Side-chain changes in a minibinder against a DUF2948 protein

The target was a DUF2948 domain-containing protein from Candidatus Paracaedibacteraceae. Its site combined a strand edge available for backbone pairing, the side-chain faces of several strands, a short helical stretch and neighbouring loops.

Target sequence: MDTHKLKPLKLIAKDLEDLQILAAHLQDAILPFMSMQYDAETKTFRALANRFCWEHVEMEFEGDPLYHRVHSGLEIHNVDKVLHKGFDLTNEAQDYNLLTLHGEIEGAIHLVFSGGSEIRVETDDIHLHLGDVQHPWPTRHKPKHIHEHLEDLKDVS

Starting 67-residue minibinder: MADEDEYELKNGIFRRANNEGVKSMIKYLKRLIKEALEEGDIESAEFFKDYLKSFLKANGLEVDLDQ

Co-folded model of the target and the binder:
């Protein structure tokens, strides 16, 4: 399958309903800790995500499932404050697995990561962009599966 | 005592004053720029260049895209 022909995802979220759709596409995305940034002058929070392409999860190549990941830019606008908890600030190379984004009526968006880490952005005007960059690459691993390294325990015996 | 407290990111990236992770991210972004240009994907190359520029600014570094 030629991954260069897969249509890039480009979404804008302007309300809580849009946010739920965007969050579904970011389930199990992998975000490098060092990619997350906040520019207080522009009130913009940015992160670069390794996104699982849920929209193509049913694709097959020669009768076998074929999954994809892609680089995707996440931008959150109108951000007045960024709060965080549960991150290991001593390990700058760590990647964090994003479970969900969700919004509050009273002006916050929460990014919730596996392991209990969380980012809370304060905004009263929901405006997010999610956009794929470059082309997807293939993988055999769907996020719900047992990790390949567990199946490939190389030297247990 | 209040080890469950939230902390604020006032500007920039999550870091203490060391450059190890910054250098790794710069190298990674430069590789993505090179790959996009080799594929003729100018739009993606410009995205990564802009991301790198903002990342460097957030860390108080001058932009040098020619290295």
């Amino acid at each position: 399958m030629d991954t260069h022909k897969l249509k890039p995802l480009k979404l804008i979220a302007k309300d809580l309903e849009d946010l739920q759709i965007l969050a579904a596409h970011l389930q199990d995305a992998i975000l490098p800790f060092m990619s997350m940034q906040y520019d207080a002058e522009t009130k913009t929070f940015r992160a670069l995500a390794n996104r699982f392409c849920w929209e193509h999860v049913e694709m097959e190549f020669e009768g076998d499932p074929l999954y994809h990941r892609v680089h995707s830019g996440l931008e959150i606008h109108n951000v007045d404050k960024v709060l965080h908890k549960g991150f290991d600030l001593t390990n700058e190379a760590q990647d964090y697995n994003l479970l969900t984004l969700h919004g509050e009526i009273e002006g916050a968006i929460h990014l919730v990561f596996s392991g209990g880490s969380e980012i809370r952005v304060e905004t009263d005007d929901i405006h997010l962009h999610l956009g794929d960059v470059q082309h997807p690459w293939p993988t055999r691993h769907k996020p719900k599966h047992i990790h390949e390294h567990l199946e490939d325990l190389k030297d247990v015996s | 005592m209040a080890d469950e407290d939230e902390y604020e990111l006032k500007n920039g990236i999550f870091r203490r004053a060391n450059n190890e992770g910054v250098k790794s991210m710069i190298k990674y972004l430069k590789r993505l720029i090179k790959e996009a240009l080799e594929e003729g994907d100018i739009e993606s190359a410009e995205f990564f260049k802009d991301y790198l520029k903002s990342f460097l600014k957030a860390n108080g570094l001058e932009v040098d895209l020619d290295q």

The binder met this site with a strand, its adjoining loops and two helices. All structures and outcomes were computed, and none was measured experimentally. Each design was made from the running best, initially the starting sequence, and compared with it.

1. Y28H, D50N and F55Y changed the binder's helices. Y28 had grazed target L48 and H71, D50 had formed a salt bridge with target R46, and F55 had rested against target M34. Predicted affinity was essentially unchanged, and the starting design was kept. H28 and N50 made no lasting contact, while Y55 added a hydrogen bond to the backbone of target M34. Gains may have offset the lost salt bridge.

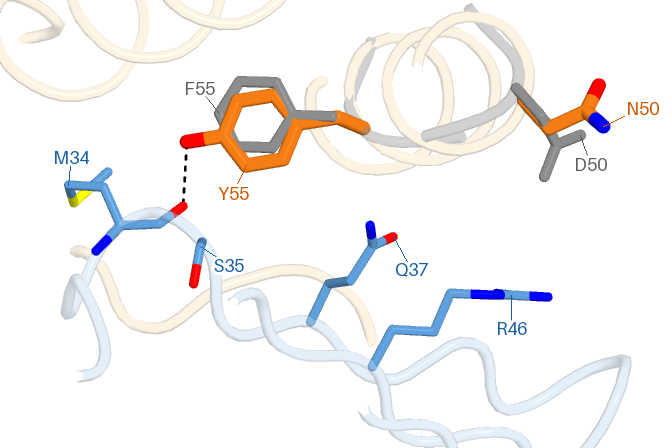
F55Y and D50N near target M34, S35, Q37 and R46, with old side chains gray, new ones orange and target residues blue. Each close-up shows one of several predicted models, with close polar atoms joined by dashes; only those that persist from model to model count as bonds in the text.

2. G12W, S44Y and F55L came together. Binder G12 and S44 had hydrogen-bonded to the backbones of target Y38 and Q134, respectively, and F55 had touched target M34. Predicted affinity was far lower, and the binder could not be placed reliably. Large rings at two formerly small positions may have crowded the interface.

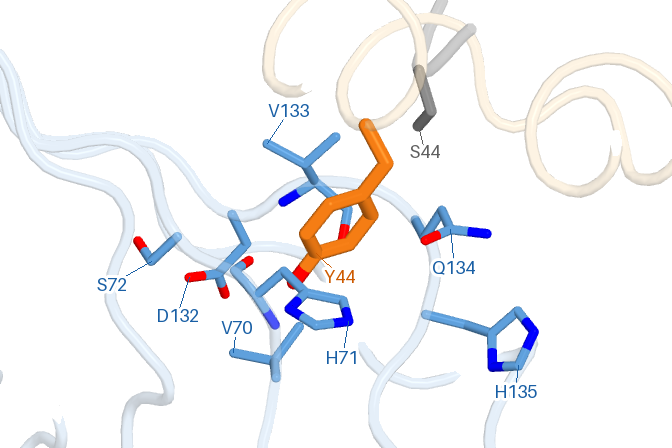
S44Y laid onto the earlier pose, near target H71, V133, Q134 and H135.

3. R15K changed a binder loop residue with no lasting contact, and F47L replaced a ring lying against target L48, G73 and V133. The pair gave much lower predicted affinity. No dependable complex emerged, but leucine perhaps covered this nonpolar patch less fully.

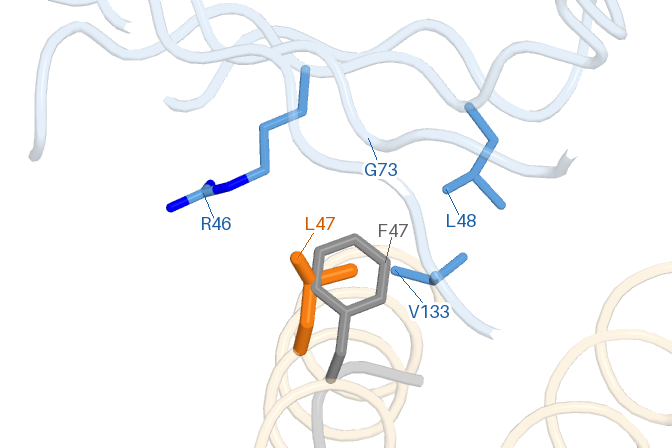
F47L beside target R46, L48, G73 and V133.

4. L9N was paired with G21V. Binder L9 had packed against target Y38 and V82 and paired with the V82 backbone, while the G21 backbone had bonded to target E92. Predicted affinity fell sharply, leaving the binding geometry uncertain. Asparagine may have weakened the strand's hydrophobic packing, or valine may have obstructed the helix's approach.

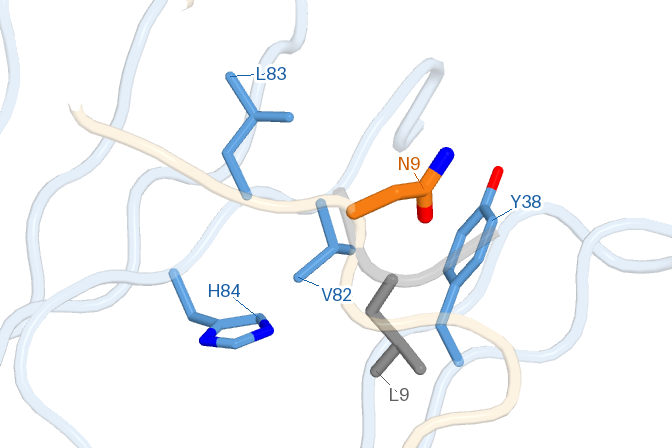
L9N near target Y38, V82, L83 and H84.

5. G12V, E39Y and S44Y replaced binder residues that had hydrogen-bonded to target Y38, H135 and Q134, respectively. Predicted affinity was far lower, with no trustworthy arrangement of the chains. As in design 2, added bulk at positions 12 and 44 was a plausible cause, though neither was tested alone.

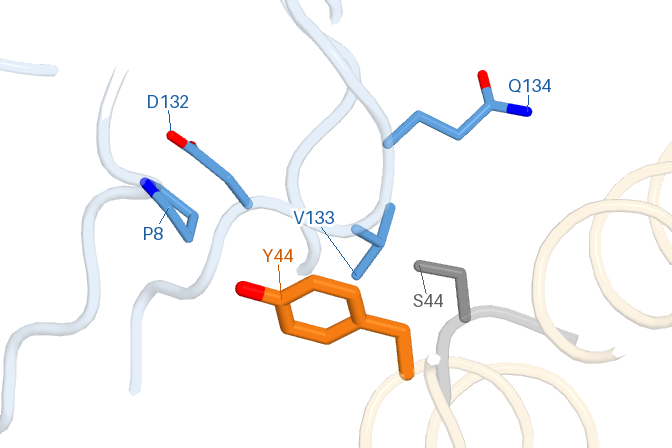
S44Y beside target P8, D132, V133 and Q134.

6. F14E, D41S and F48I were combined. Binder F14 had nestled against target F33, M36 and H84, D41 had brushed target Q134, and F48 had contacted target L48, H71, V133 and Q134. A large drop in predicted affinity followed. The pose was unresolved, but burying glutamate among largely nonpolar residues would probably be costly, as might losing the F48 ring.

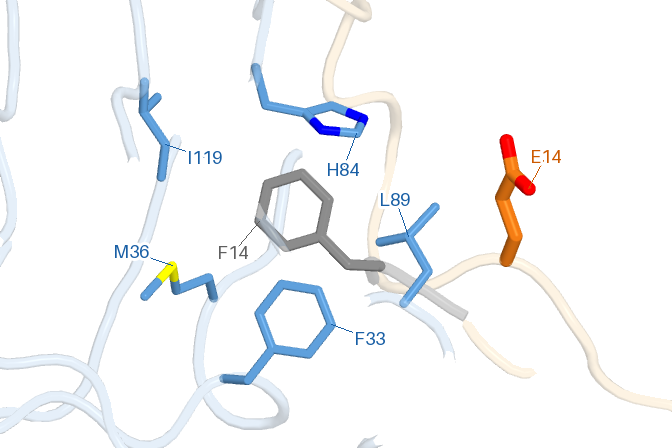
F14E laid onto the earlier pose, among target F33, M36, H84 and I119.

7. F14V, Y28F and D41K altered the same binder loop phenylalanine and two residues that had only skimmed the target. Predicted affinity was much lower, and the complex was poorly defined. Valine kept position 14 nonpolar, which hinted that size mattered there too, although the other changes could have contributed.

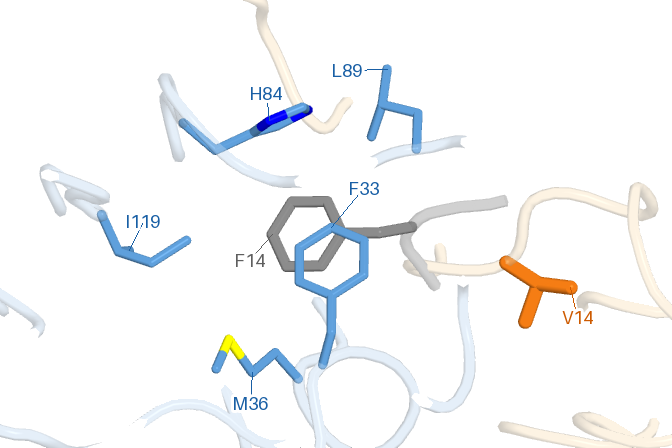
F14V among target F33, M36, H84 and I119.

8. A2Y, N18S and Y51F followed. Binder A2 had lacked a stable contact, N18 had grazed target E92, and Y51 had lain across target R46, A47 and L48, bonding to the backbones of target S35 and L48. Predicted affinity was higher, and this became the running best. Y2 now touched target L83, and S18 bonded to target E92 through backbone and side chain. F51 retained the packing and extended it to target S35, suggesting that the hydroxyl was dispensable. Any of the changes could have supplied the gain.

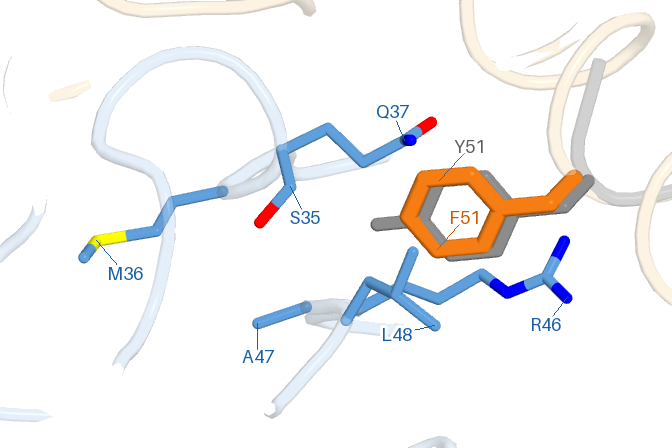
Y51F beside target S35, R46, A47 and L48.

9. E6S accompanied A36H. Binder E6 had touched target L83 and K85 and formed a salt bridge with target R120, while A36 had sat against target Q134. Predicted affinity dropped steeply, and no reliable placement was found. Serine may have been too short to pack, or histidine too large for its position.

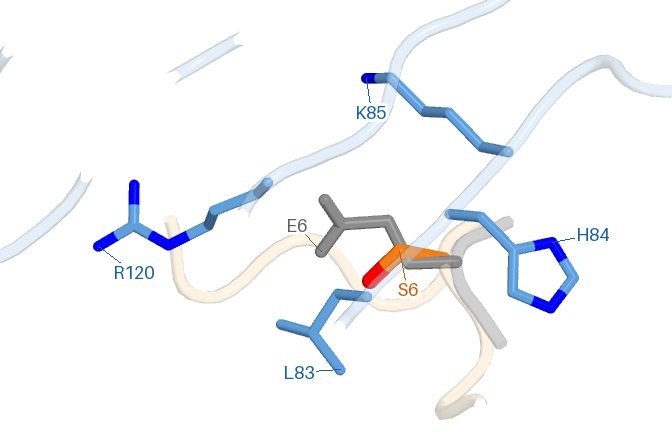
E6S near target L83, K85 and R120.

10. Y7Q changed the binder strand residue paired with target H84, and F51R replaced the ring against target S35, R46, A47 and L48. The design had far lower predicted affinity. Q7 preserved the strand contacts. R51 gained a salt bridge with target E75 but lay close to the positive target R46, making repulsion a likely contributor.

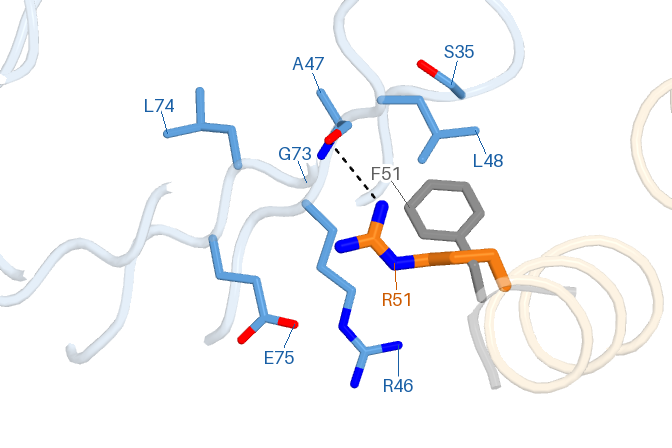
F51R near target R46, A47, L48 and E75.

11. I13H and S54G altered binder residues around target Q37: I13 had packed against it, and S54 had hydrogen-bonded to it and to target R46. Predicted affinity was lower. H13 bonded to the backbone of target M36, but G54 scarcely reached Q37. Losing the serine's bonds, together with glycine's tendency to loosen helices, may have outweighed the new contact.

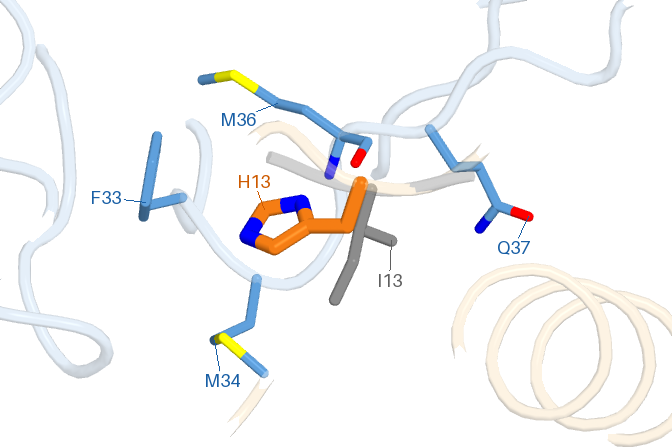
I13H beside target F33, M34, M36 and Q37.

12. Y2K, L9I and F51E changed binder residues that had packed, respectively, against target L83, against Y38 and V82, and around A47. Predicted affinity was much lower, without a credible pose. Although opposite in charge to target R46, glutamate probably could not replace the ring's packing; the other changes may also have hurt.

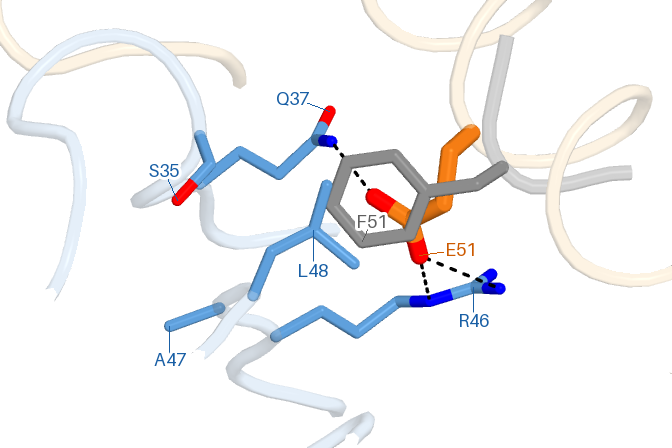
F51E near target S35, R46, A47 and L48.

13. M25T, Y28Q and K57R lay in the binder's helices. M25 had contacted target M34 and S35, Y28 had brushed target L48 and H71, and K57 had formed salt bridges with target D39 and E41. Predicted affinity fell greatly, and the new contacts were uncertain. Since arginine preserved the charge, lost hydrophobic packing in the first helix seemed the likelier cause.

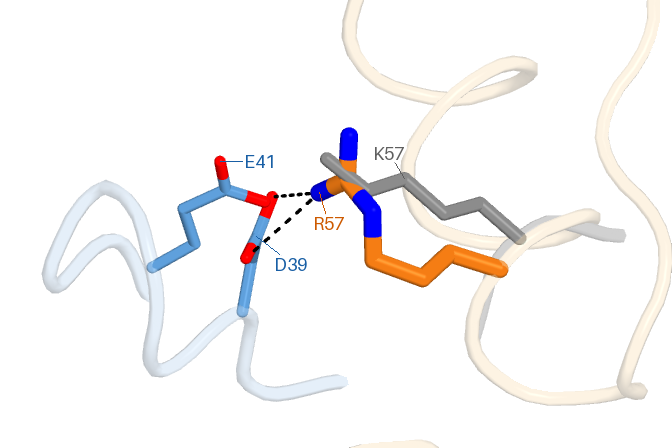
K57R beside target D39 and E41.

14. K10L and S18K changed binder loop residues, of which K10 had lightly touched target Y38 and S18 had bonded to target E92. Lower predicted affinity resulted. K18 lost its contacts, whereas L10 settled among target F33, M36, Q37, F45, V82 and H84 and paired with the V82 backbone. Binder Y7 lost its backbone bond to target H84, suggesting that burying leucine had shifted the strand.

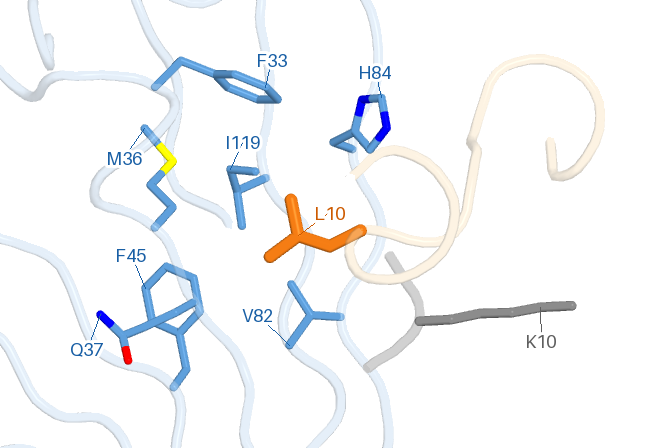
K10L near target F33, M36, F45, V82 and H84, with the old binder laid onto the new pose.

15. D3G, N11D and F51K replaced the binder's salt-bridge partner for target K85, its hydrogen-bond partner for target A40, and its ring beside target R46. Predicted affinity was far lower. The binder's position was unclear, but lysine may have been repelled by R46, compounding any loss of loop contacts.

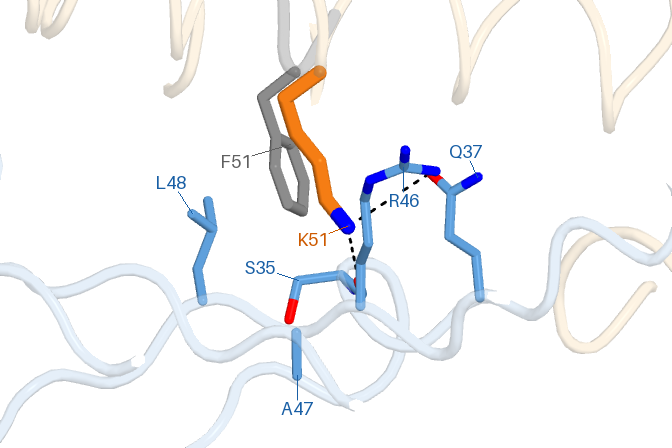
F51K near target S35, R46, A47 and L48.

16. A17N, F51Q and S54L came next. Binder A17 had touched target M34, F51 had covered the patch around target A47, and S54 had bonded to target Q37 and R46. Predicted affinity declined sharply, with no well-defined complex. Glutamine lacks a flat nonpolar face and leucine lacks a hydroxyl, so both packing and hydrogen bonding may have suffered.

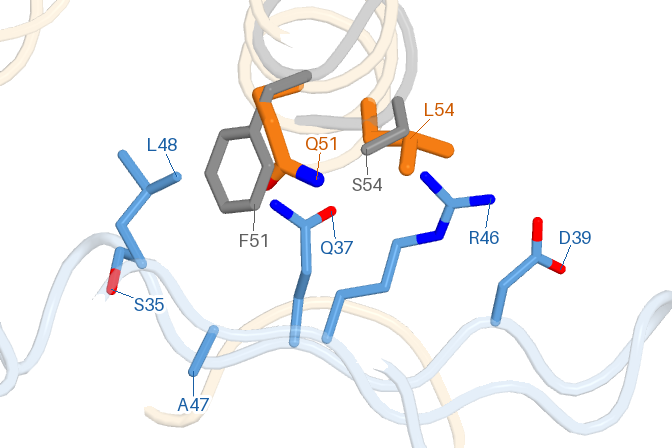
F51Q and S54L near target S35, Q37, R46 and L48.

17. E4K, E6Q and A36S were introduced together. Binder E4 had made no lasting contact, E6 had engaged target L83, K85 and R120, and A36 had touched target Q134. Predicted affinity rose, and the design became the running best. K4 remained free, and Q6 packed against L83 without the R120 salt bridge. S36 and the binder's L32 backbone both bonded to Q134, plausibly explaining the gain, although the altered charge could also have mattered.

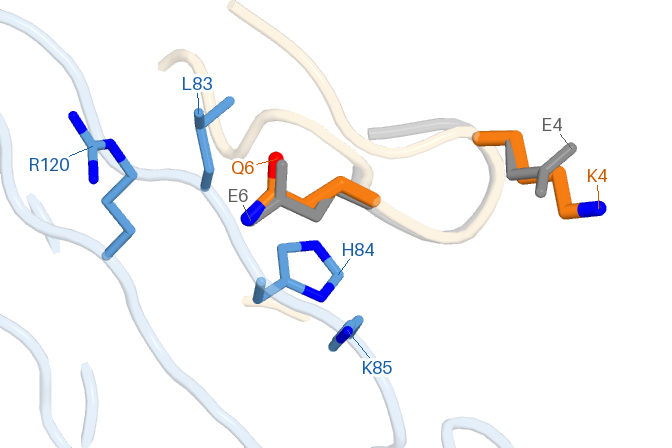
E6Q and E4K with target L83, K85 and R120.

18. I13V and A17S changed a binder loop, where I13 had by then only grazed target M34, M36 and Q37, and A17 had skimmed target M34 and E92. Predicted affinity was higher, and both changes entered the running best. V13 and S17 still made only marginal contacts, which did not explain the improvement.

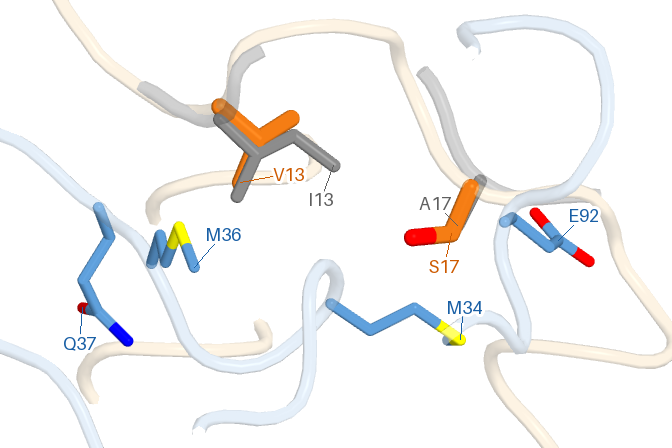
I13V and A17S near target M34, M36, Q37 and E92.

19. Q6E, M25Q and L32I were combined. Binder Q6 had touched target L83 and K85, M25 had rested on target M34, and L32 had contacted target H71 and bonded through its backbone to target Q134. Predicted affinity was far lower, even though E6 regained the salt bridge with target R120. Q25 hardly reached M34, I32 packed only against Q134, and binder E39, F48 and D50 lost contacts. Because earlier running bests had carried E6, disturbed helix packing was the more plausible cause.

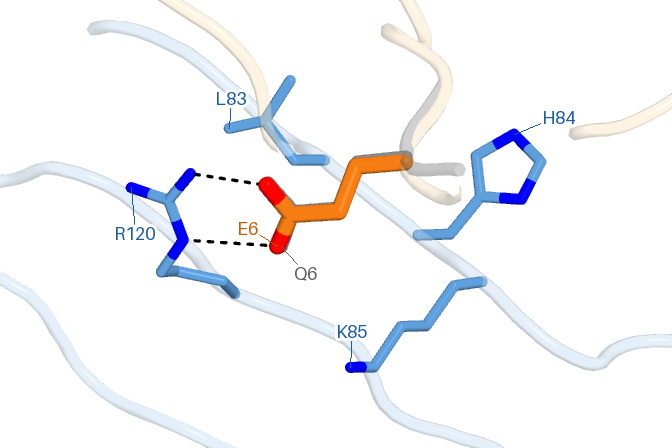
Q6E beside target L83, K85 and R120.

Design 18 was the best overall, with far higher predicted affinity than the start. It carried A2Y, E4K, E6Q, I13V, A17S, N18S, A36S and Y51F.

Final sequence: MYDKDQYELKNGVFRRSSNEGVKSMIKYLKRLIKESLEEGDIESAEFFKDFLKSFLKANGLEVDLDQ

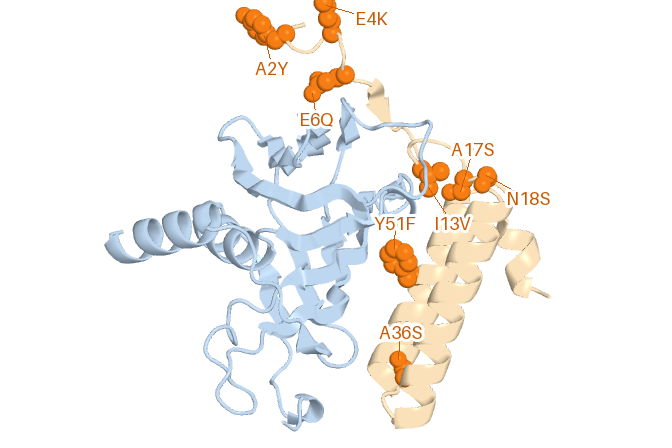
The final complex, with the target pale blue, the binder pale orange and side chains differing from the start as orange spheres.

Because changes always came in groups, preferences at single positions remained inferences. The predictions favored a binder strand pairing Y7 and L9 with target H84 and V82, followed by glycine at 12. They favored aromatic side chains at binder positions 14, 47, 48 and 51, with methionine at 25 and leucine at 32 against target M34 and H71. Around this packing, serines at binder positions 18, 36, 44 and 54 supplied hydrogen bonds to target E92, Q134, Q37 and R46. The predictions disfavored designs that enlarged positions 12 and 44, displaced the strand, made position 9 or 25 polar, or exchanged the central rings for smaller, polar or charged side chains, including a positive charge at 51 beside target R46.